# Designing a nanobody against ribosomal protein mL53

The target is large ribosomal subunit protein mL53 from Mucoromycota: MLKYINKVDIKFAPFSPSAKSSRLFLARIMTDKARLANPNAIINTTVLSDPNEDPVINIIYRDGKKLYLRPGNKNIDEVLYIVNKYLRRLKEEDDFAV

The starting nanobody, numbered sequentially along its chain: EVQLVESGGGVVQPGRSLRLSCAASGFTFRSYAMHWVRQAPGKGLEWIGNIFDEDTIDYNPSLKSLVTISRDDSTNTLYLQMNSLRAEDTAIYYCAKTKEDYIIEPPDLSDLYWGKGTLVTVSS

Backbone model:
Amino acid sequence: MLKYINKVDIKFAPFSPSAKSSRLFLARIMTDKARLANPNAIINTTVLSDPNEDPVINIIYRDGKKLYLRPGNKNIDEVLYIVNKYLRRLKEEDDFAV
Amino acid sequence: EVQLVESGGGVVQPGRSLRLSCAASGFTFRSYAMHWVRQAPGKGLEWIGNIFDEDTIDYNPSLKSLVTISRDDSTNTLYLQMNSLRAEDTAIYYCAKTKEDYIIEPPDLSDLYWGKGTLVTVSS
């Protein structure tokens, strides 16, 4: 969910078999619903020219913490689990702070 | 089994440079972020920085101008270049590996696999 995310950087070779979860993750965060949750979130993509180069997902959360993730050996559910693991903490802070 | 063996420590004069190495084995080296951490005598642990790949390197802001982290995935080796060394840089220097093949920064230092350390002494 982009509400708790300041920036997403995704690097992948678009036709590499290892890039599937990166493409699916990008598709999930580029929906109209996701973008309305935080229109100010920065989403950058970098197309890798070497298909043997591993994809990378980098995220800066609202509180400034950074996630570095190599999604090439992970399915989309694993990628979402990792990304959302820290968001639960930020959501709890939001609910508590009312 | 994960093994991290630091080398290149020793006694060095102030103002000199030193490059430390960390030989890694027991895991797919290129898949993991690697860290350098140091501990001066009588002090706590100080995170120096990490490297995920050649384009993703983060440093402790207080040390950023003094150190350079690099890695060679073909030889499974992590490097720390230190320049213009001072007496306060005397410490045990540790190589460390993340438990997961992802990392959230700043890291929780208790969530790393640690090497054995190499002592650097900066002395006349």
């Amino acid at each position: 969910m982009l509400k708790y995310i300041n920036k997403v950087d995704i690097k992948f070779a678009p036709f590499s078999p290892s890039a599937k979860s990166s493409r699916l993750f990008l598709a999930r965060i580029m929906t109209d619903k996701a973008r309305l949750a935080n229109p100010n979130a920065i989403i950058n993509t970098t197309v890798l020219s070497d298909p043997n180069e591993d994809p990378v997902i980098n995220i800066i959360y609202r509180d400034g913490k950074k996630l570095y993730l190599r999604p090439g050996n992970k399915n989309i559910d694993e990628v979402l689990y990792i990304v959302n693991k820290y968001l639960r903490r930020l959501k709890e802070e939001d609910d508590f702070a009312v | 089994e994960v093994q991290l063996v630091e080398s290149g420590g020793g006694v060095v004069q102030p103002g000199r440079s030193l490059r430390l190495s960390c030989a890694a084995s027991g895991f797919t080296f290129r898949s993991y972020a690697m860290h350098w951490v140091r501990q001066a005598p009588g002090k706590g642990l100080e995170w120096i920085g990490n490297i995920f790949d050649e384009d993703t390197i983060d440093y402790n802001p207080s040390l950023k101008s003094l150190v350079t982290i690099s890695r060679d995935d073909s030889t499974n080796t992590l490097y720390l270049q230190m320049n213009s060394l001072r007496a306060e840089d005397t410490a045990i220097y540790y190589c460390a590996k993340t438990k997961e093949d992802y990392i959230i920064e700043p890291p929780d230092l208790s969530d790393l696999y640690w090497g054995k350390g190499t002592l650097v002494t900066v002395s006349s």

Every structure and binding effect described here is computed, not measured.

## Candidate 1

What does mutating the binder's Thr56 to Tyr do to affinity?

Prediction: It raises it greatly. The starting design has no reliable modelled placement on the target, whereas Tyr56, in CDR2, now rests against target Tyr68. The aromatic ring probably offers a packing surface that the short threonine cannot. This becomes the best design so far.

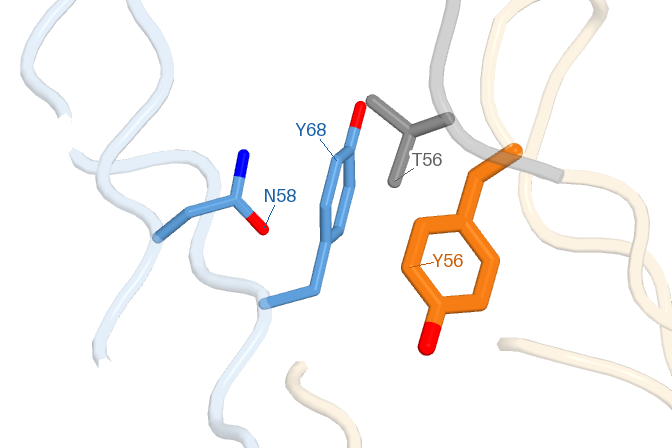
Thr56 to Tyr, with the old side chain gray, the new one orange, and target Asn58 and Tyr68 blue. Throughout, dashed lines are the polar contacts of just the one model drawn; some don't hold up in repeat predictions, and the text doesn't count them.

## Candidate 2

Should I worry about binding if I change Tyr56 to Phe and Pro106 to Ala?

Prediction: Yes, it worsens sharply, and no dependable complex emerges. Previously, binder Tyr56 lay against target Tyr68, while Pro106 in CDR3 met target Lys65 through packing and a backbone hydrogen bond. Losing either the tyrosine's hydroxyl or the proline's rigidity could be responsible.

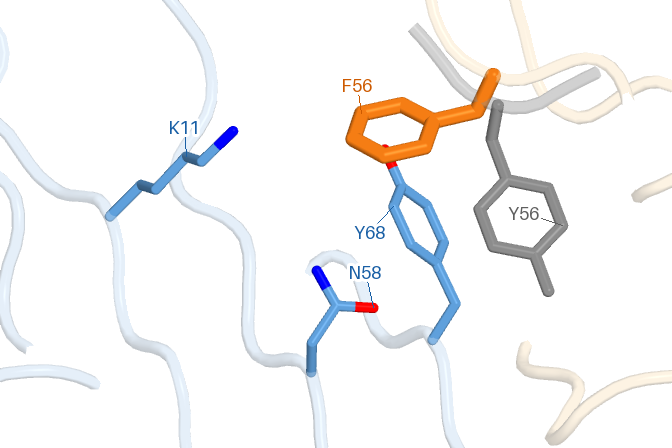
Tyr56 to Phe, laid onto the earlier design's pose, with target Lys11, Asn58 and Tyr68.

## Candidate 3

My budget only covers variants that improve binding. Does Ser31 to Tyr qualify?

Prediction: It doesn't; binding goes down. Ser31 in CDR1 only grazes target Arg70, and the tyrosine only grazes target Asn73. The larger ring seems to find nothing to settle against, though such faint contacts do not explain the decline.

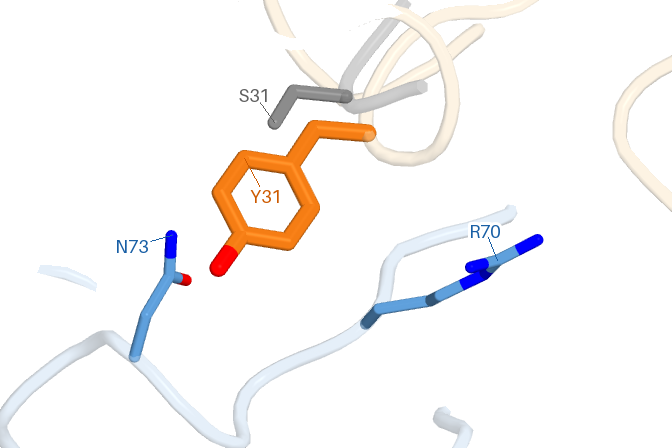
Ser31 to Tyr, with target Arg70 and Asn73.

## Candidate 4

Is Ile103 to Val affinity-enhancing, affinity-reducing or affinity-neutral?

Prediction: Affinity-reducing. Although a carbon smaller, this CDR3 residue keeps its packing and backbone hydrogen bond with target Tyr68. Binder Asp53 loses a hydrogen bond to that tyrosine, but binder Phe52 gains contacts with target Leu69 and Arg70, and binder Asp58 gains a salt bridge to target Lys66. These mixed changes leave the cause unclear.

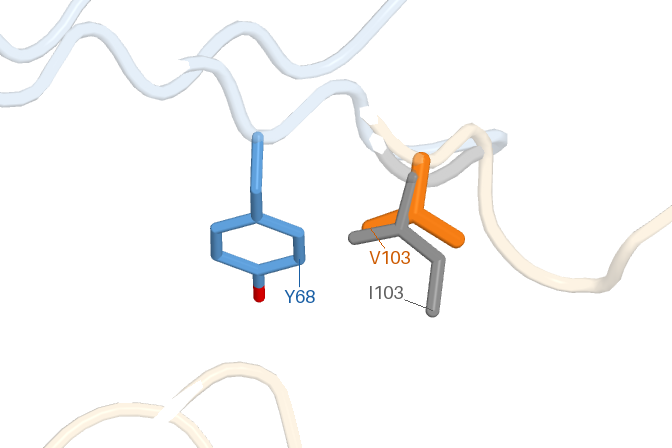
Ile103 to Val, with target Tyr68.

## Candidate 5

Could you help me understand how Tyr102 to Gln and Pro106 to Asp affect recognition of the target?

Prediction: Recognition suffers badly, and the binder can no longer be placed reliably. Tyr102 in CDR3 had covered the target's hydrophobic Leu67, Leu69 and Ile82, which polar glutamine probably suits poorly. Replacing the proline beside target Lys65 may also loosen the loop.

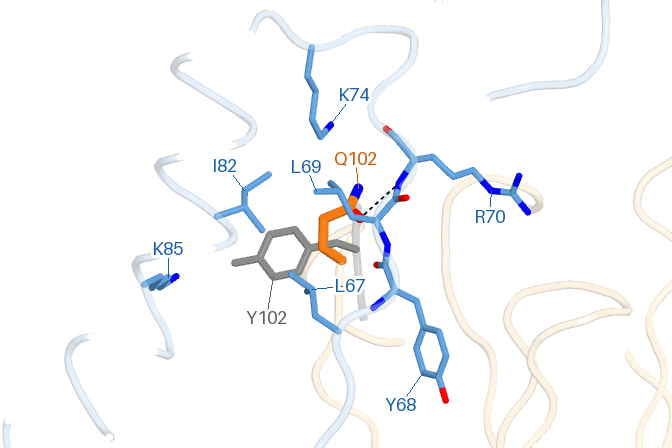
Tyr102 to Gln, with target residues including Leu67, Leu69 and Ile82.

## Candidate 6

A basic question: what do Phe52 to Trp and Tyr102 to Trp do to affinity?

Prediction: They reduce it greatly, leaving no convincing bound arrangement. Phe52 in CDR2 had rested on target Tyr68 and Arg70, and binder Tyr102 on the hydrophobic patch. Both positions stay aromatic, so tryptophan may be too bulky for at least one.

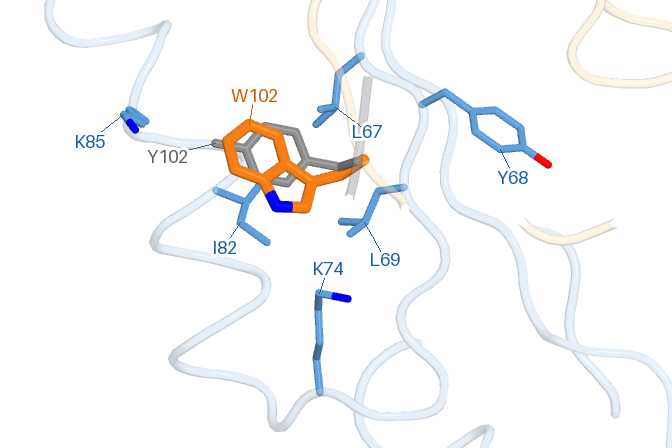
Tyr102 to Trp, with target residues including Leu67, Leu69 and Ile82.

## Candidate 7

Is there reason for concern about Asp53 to Val together with Tyr102 to Thr?

Prediction: Yes, binding is much weaker, and the binder's placement becomes uncertain. Valine cannot reproduce the hydrogen bond to target Tyr68 or the salt bridge to target Arg70 made by Asp53 in CDR2. Threonine is probably too short to cover the patch beneath binder Tyr102. Either change could account for the loss.

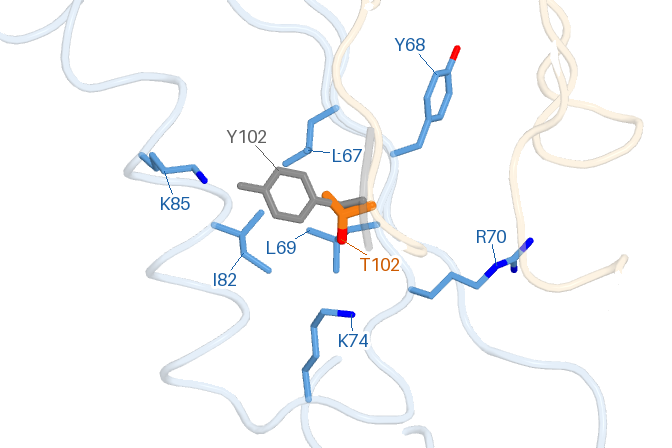
Tyr102 to Thr, with target residues including Leu67, Leu69 and Ile82.

## Candidate 8

I can only fund improvements. Does Ile103 to Val with Glu105 to Leu qualify?

Prediction: It qualifies; binding goes up greatly. Both CDR3 positions keep their backbone hydrogen bonds, 103 to target Tyr68 and 105 to target Lys66, and Leu105 adds packing against that tyrosine. Binder Asp53 loses its bonds to target Tyr68 and Arg70. The arginine now forms backbone hydrogen bonds with binder Ser31 and Phe52 instead of Arg30.

Since Val103 alone was unfavorable, the gain points to Leu105, whose nonpolar side chain probably suits the ring better than glutamate does. Both mutations are carried forward.

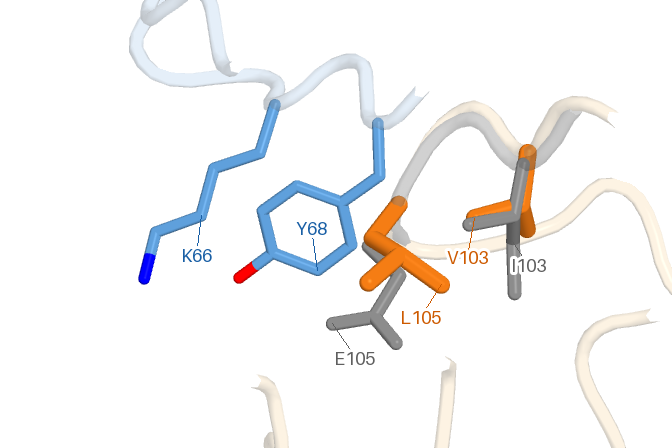
Ile103 to Val and Glu105 to Leu, with target Lys66 and Tyr68.

## Candidate 9

How would you categorise Phe52 to Tyr with Pro106 to Gln: enhancing, reducing or neutral?

Prediction: Strongly affinity-reducing, with no trustworthy model of the complex. Binder Phe52 had nestled against target Tyr68, Leu69 and Arg70, where an added hydroxyl may not fit. Binder Pro106 had made a backbone hydrogen bond to target Lys65, which a more flexible residue may position less well.

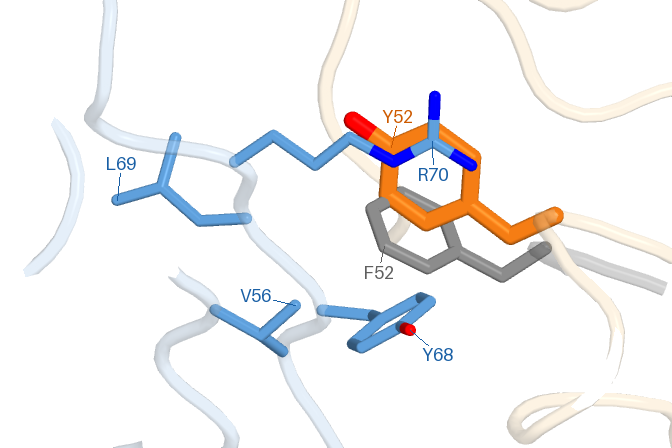
Phe52 to Tyr, with target Val56, Tyr68, Leu69 and Arg70.

## Candidate 10

I wonder, how do Ser31 to Thr and Asp58 to Leu affect recognition?

Prediction: Recognition suffers. Asp58 in CDR2 had a salt bridge to target Lys66 and a hydrogen bond to target Tyr68; leucine makes neither and merely brushes the lysine. Binder position 31 also loses its backbone hydrogen bond to target Arg70. A restored salt bridge from binder Asp53 to that arginine apparently does not compensate.

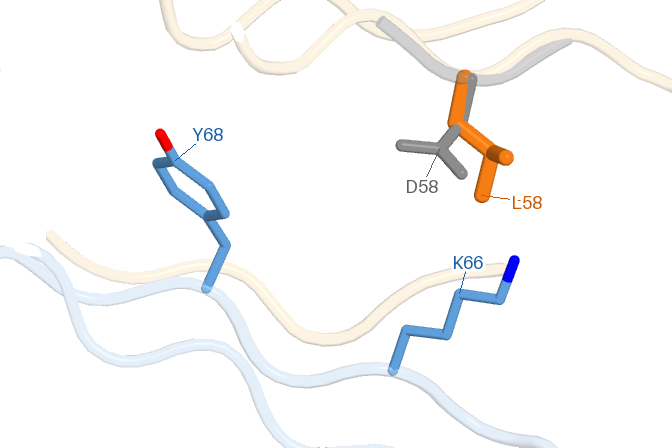
Asp58 to Leu, with target Lys66 and Tyr68.

## Candidate 11

What happens to affinity with Arg30 to Lys and Tyr56 to Arg?

Prediction: It stays about the same. Binder Arg56 keeps the tyrosine's packing on target Val56 and Tyr68 and hydrogen-bonds to target Asn58, but loses target Lys11 and brings positive charge near target Arg70. Lys30 in CDR1 makes a backbone hydrogen bond to Arg70, whereas Arg30 paired with the binder's own Asp54. Gains and costs may cancel, and neither mutation is kept.

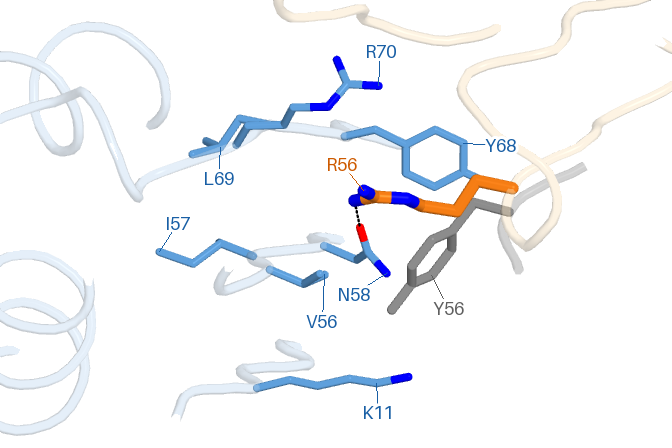
Tyr56 to Arg, with target residues including Val56, Asn58, Tyr68 and Arg70.

## Candidate 12

Should I worry about what Asp53 to Asn does to binding?

Prediction: No, it seems to leave binding alone. In the best design so far, binder Asp53 only skims target Val56 and Arg70, and asparagine skims just the valine. With the salt bridge already gone, the charge probably matters little. Asp53 stays.

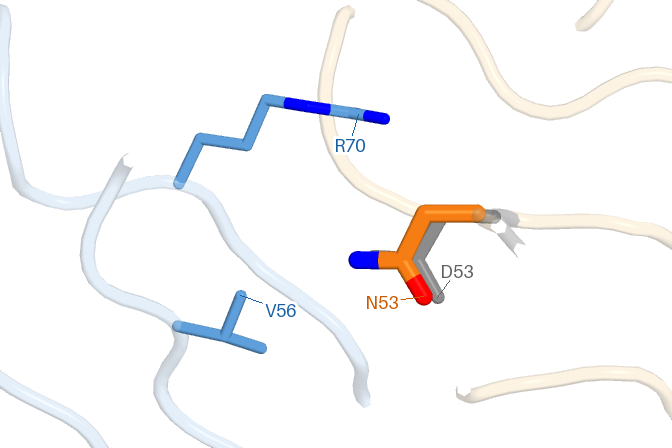
Asp53 to Asn, with target Val56 and Arg70.

## Candidate 13

If I pay only for better binding, does Tyr56 to His with Ile104 to Leu make the cut?

Prediction: It does; binding goes up. Binder His56 still lies against target Lys11, Val56 and Tyr68, though no longer Asn58. In CDR3, Leu104 keeps isoleucine's contacts with target Lys65 and Tyr86 and adds Tyr61 and Leu67. Its different branching may fit better, but neither mutation is tested alone. Both join the best design so far.

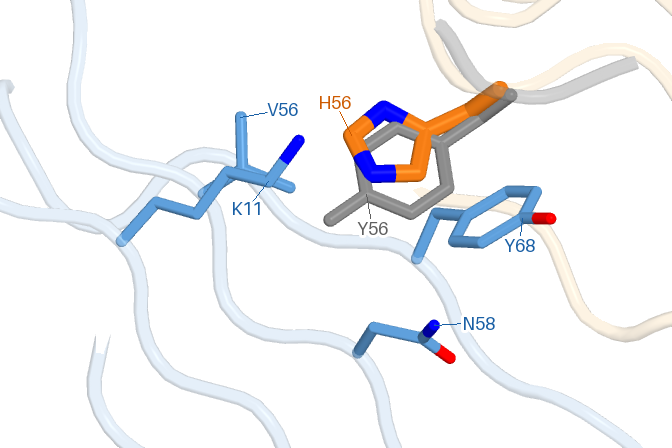
Tyr56 to His, with target Lys11, Val56, Asn58 and Tyr68.

## Candidate 14

Which category fits His56 to Ser with Val103 to Asp: enhancing, reducing or neutral?

Prediction: Strongly affinity-reducing. The small serine still reaches target Tyr68 but loses Lys11 and Val56. Binder Asp103 keeps the backbone hydrogen bond to Tyr68 without packing against it, and binder Leu104 loses target Tyr61. Thinner packing and a charge beside the ring are both plausible causes.

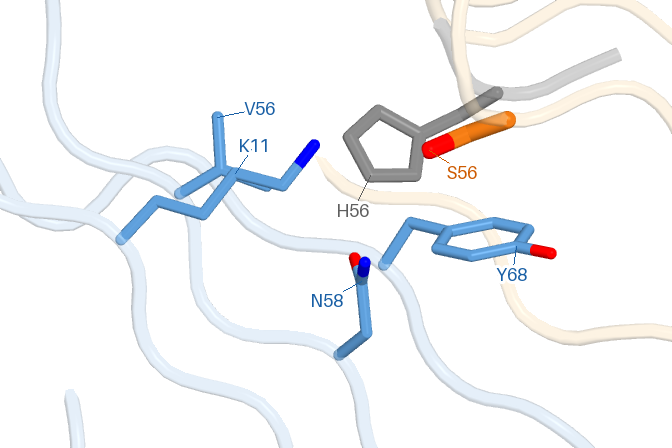
His56 to Ser, with target Lys11, Val56, Asn58 and Tyr68.

## Candidate 15

Could you explain how His56 to Thr and Leu105 to Phe affect recognition?

Prediction: Recognition suffers severely, and no reliable binding position is found. Both original binder residues had touched target Tyr68. Threonine may be too short to replace histidine, while phenylalanine may crowd the site and disturb the backbone bond to target Lys66.

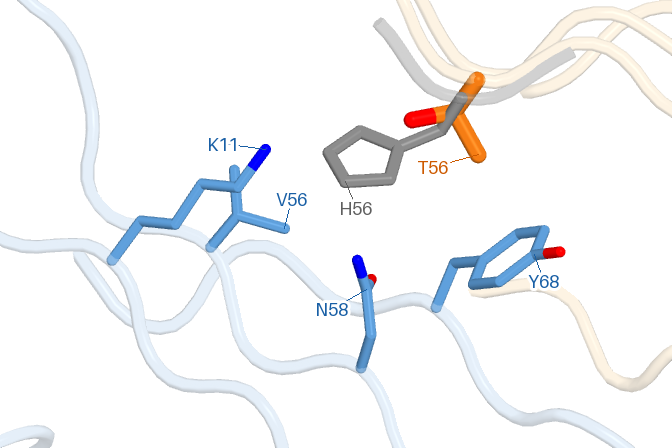
His56 to Thr, with target Lys11, Val56, Asn58 and Tyr68.

## Candidate 16

What do His56 to Met and Leu104 to Glu do to affinity?

Prediction: They reduce it. Methionine keeps target Val56 and Tyr68 and trades Lys11 for Asn58. Glutamate touches only target Lys65, giving up Tyr61, Leu67 and Tyr86. That largely nonpolar surface probably prefers leucine, although the methionine may contribute to the loss.

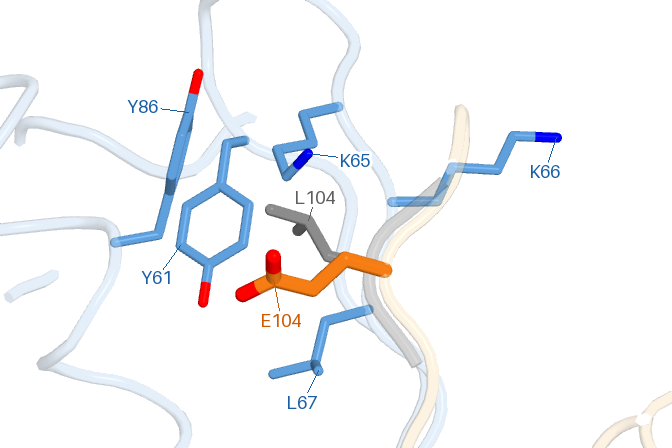
Leu104 to Glu, with target Tyr61, Lys65, Lys66, Leu67 and Tyr86.

## What does this target want from a binder?

The best design overall is candidate 13: EVQLVESGGGVVQPGRSLRLSCAASGFTFRSYAMHWVRQAPGKGLEWIGNIFDEDHIDYNPSLKSLVTISRDDSTNTLYLQMNSLRAEDTAIYYCAKTKEDYVLLPPDLSDLYWGKGTLVTVSS

It differs from the start by Thr56 to His, Ile103 to Val, Ile104 to Leu and Glu105 to Leu. It is predicted to bind far better, with a confidently modelled interface.

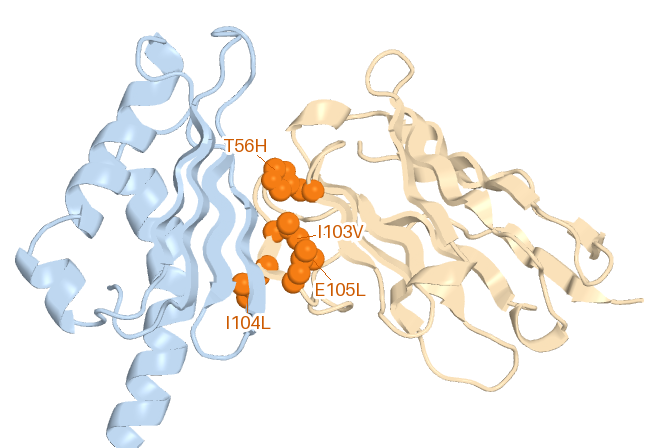
The final complex, with the target pale blue, the binder pale orange, and side chains that differ from the start as orange spheres.

The predictions favor a CDR3 whose backbone pairs with the target strand at Lys66 and Tyr68, with nonpolar side chains at binder positions 103 to 105. Leucine does well at 104 and 105, while binder Tyr102 covers target Leu67, Leu69 and Ile82.

In CDR2, they favor surrounding target Tyr68 with Phe52, a sizeable residue at 56 such as histidine or tyrosine, and Asp58, which also pairs with target Lys66.

They disfavor small residues at binder position 56, acidic ones at 103 or 104, extra bulk at 31, 52 or 105, and replacing Asp58, Tyr102 or Pro106. Most of these warnings come from paired mutations, so the share of each position remains uncertain.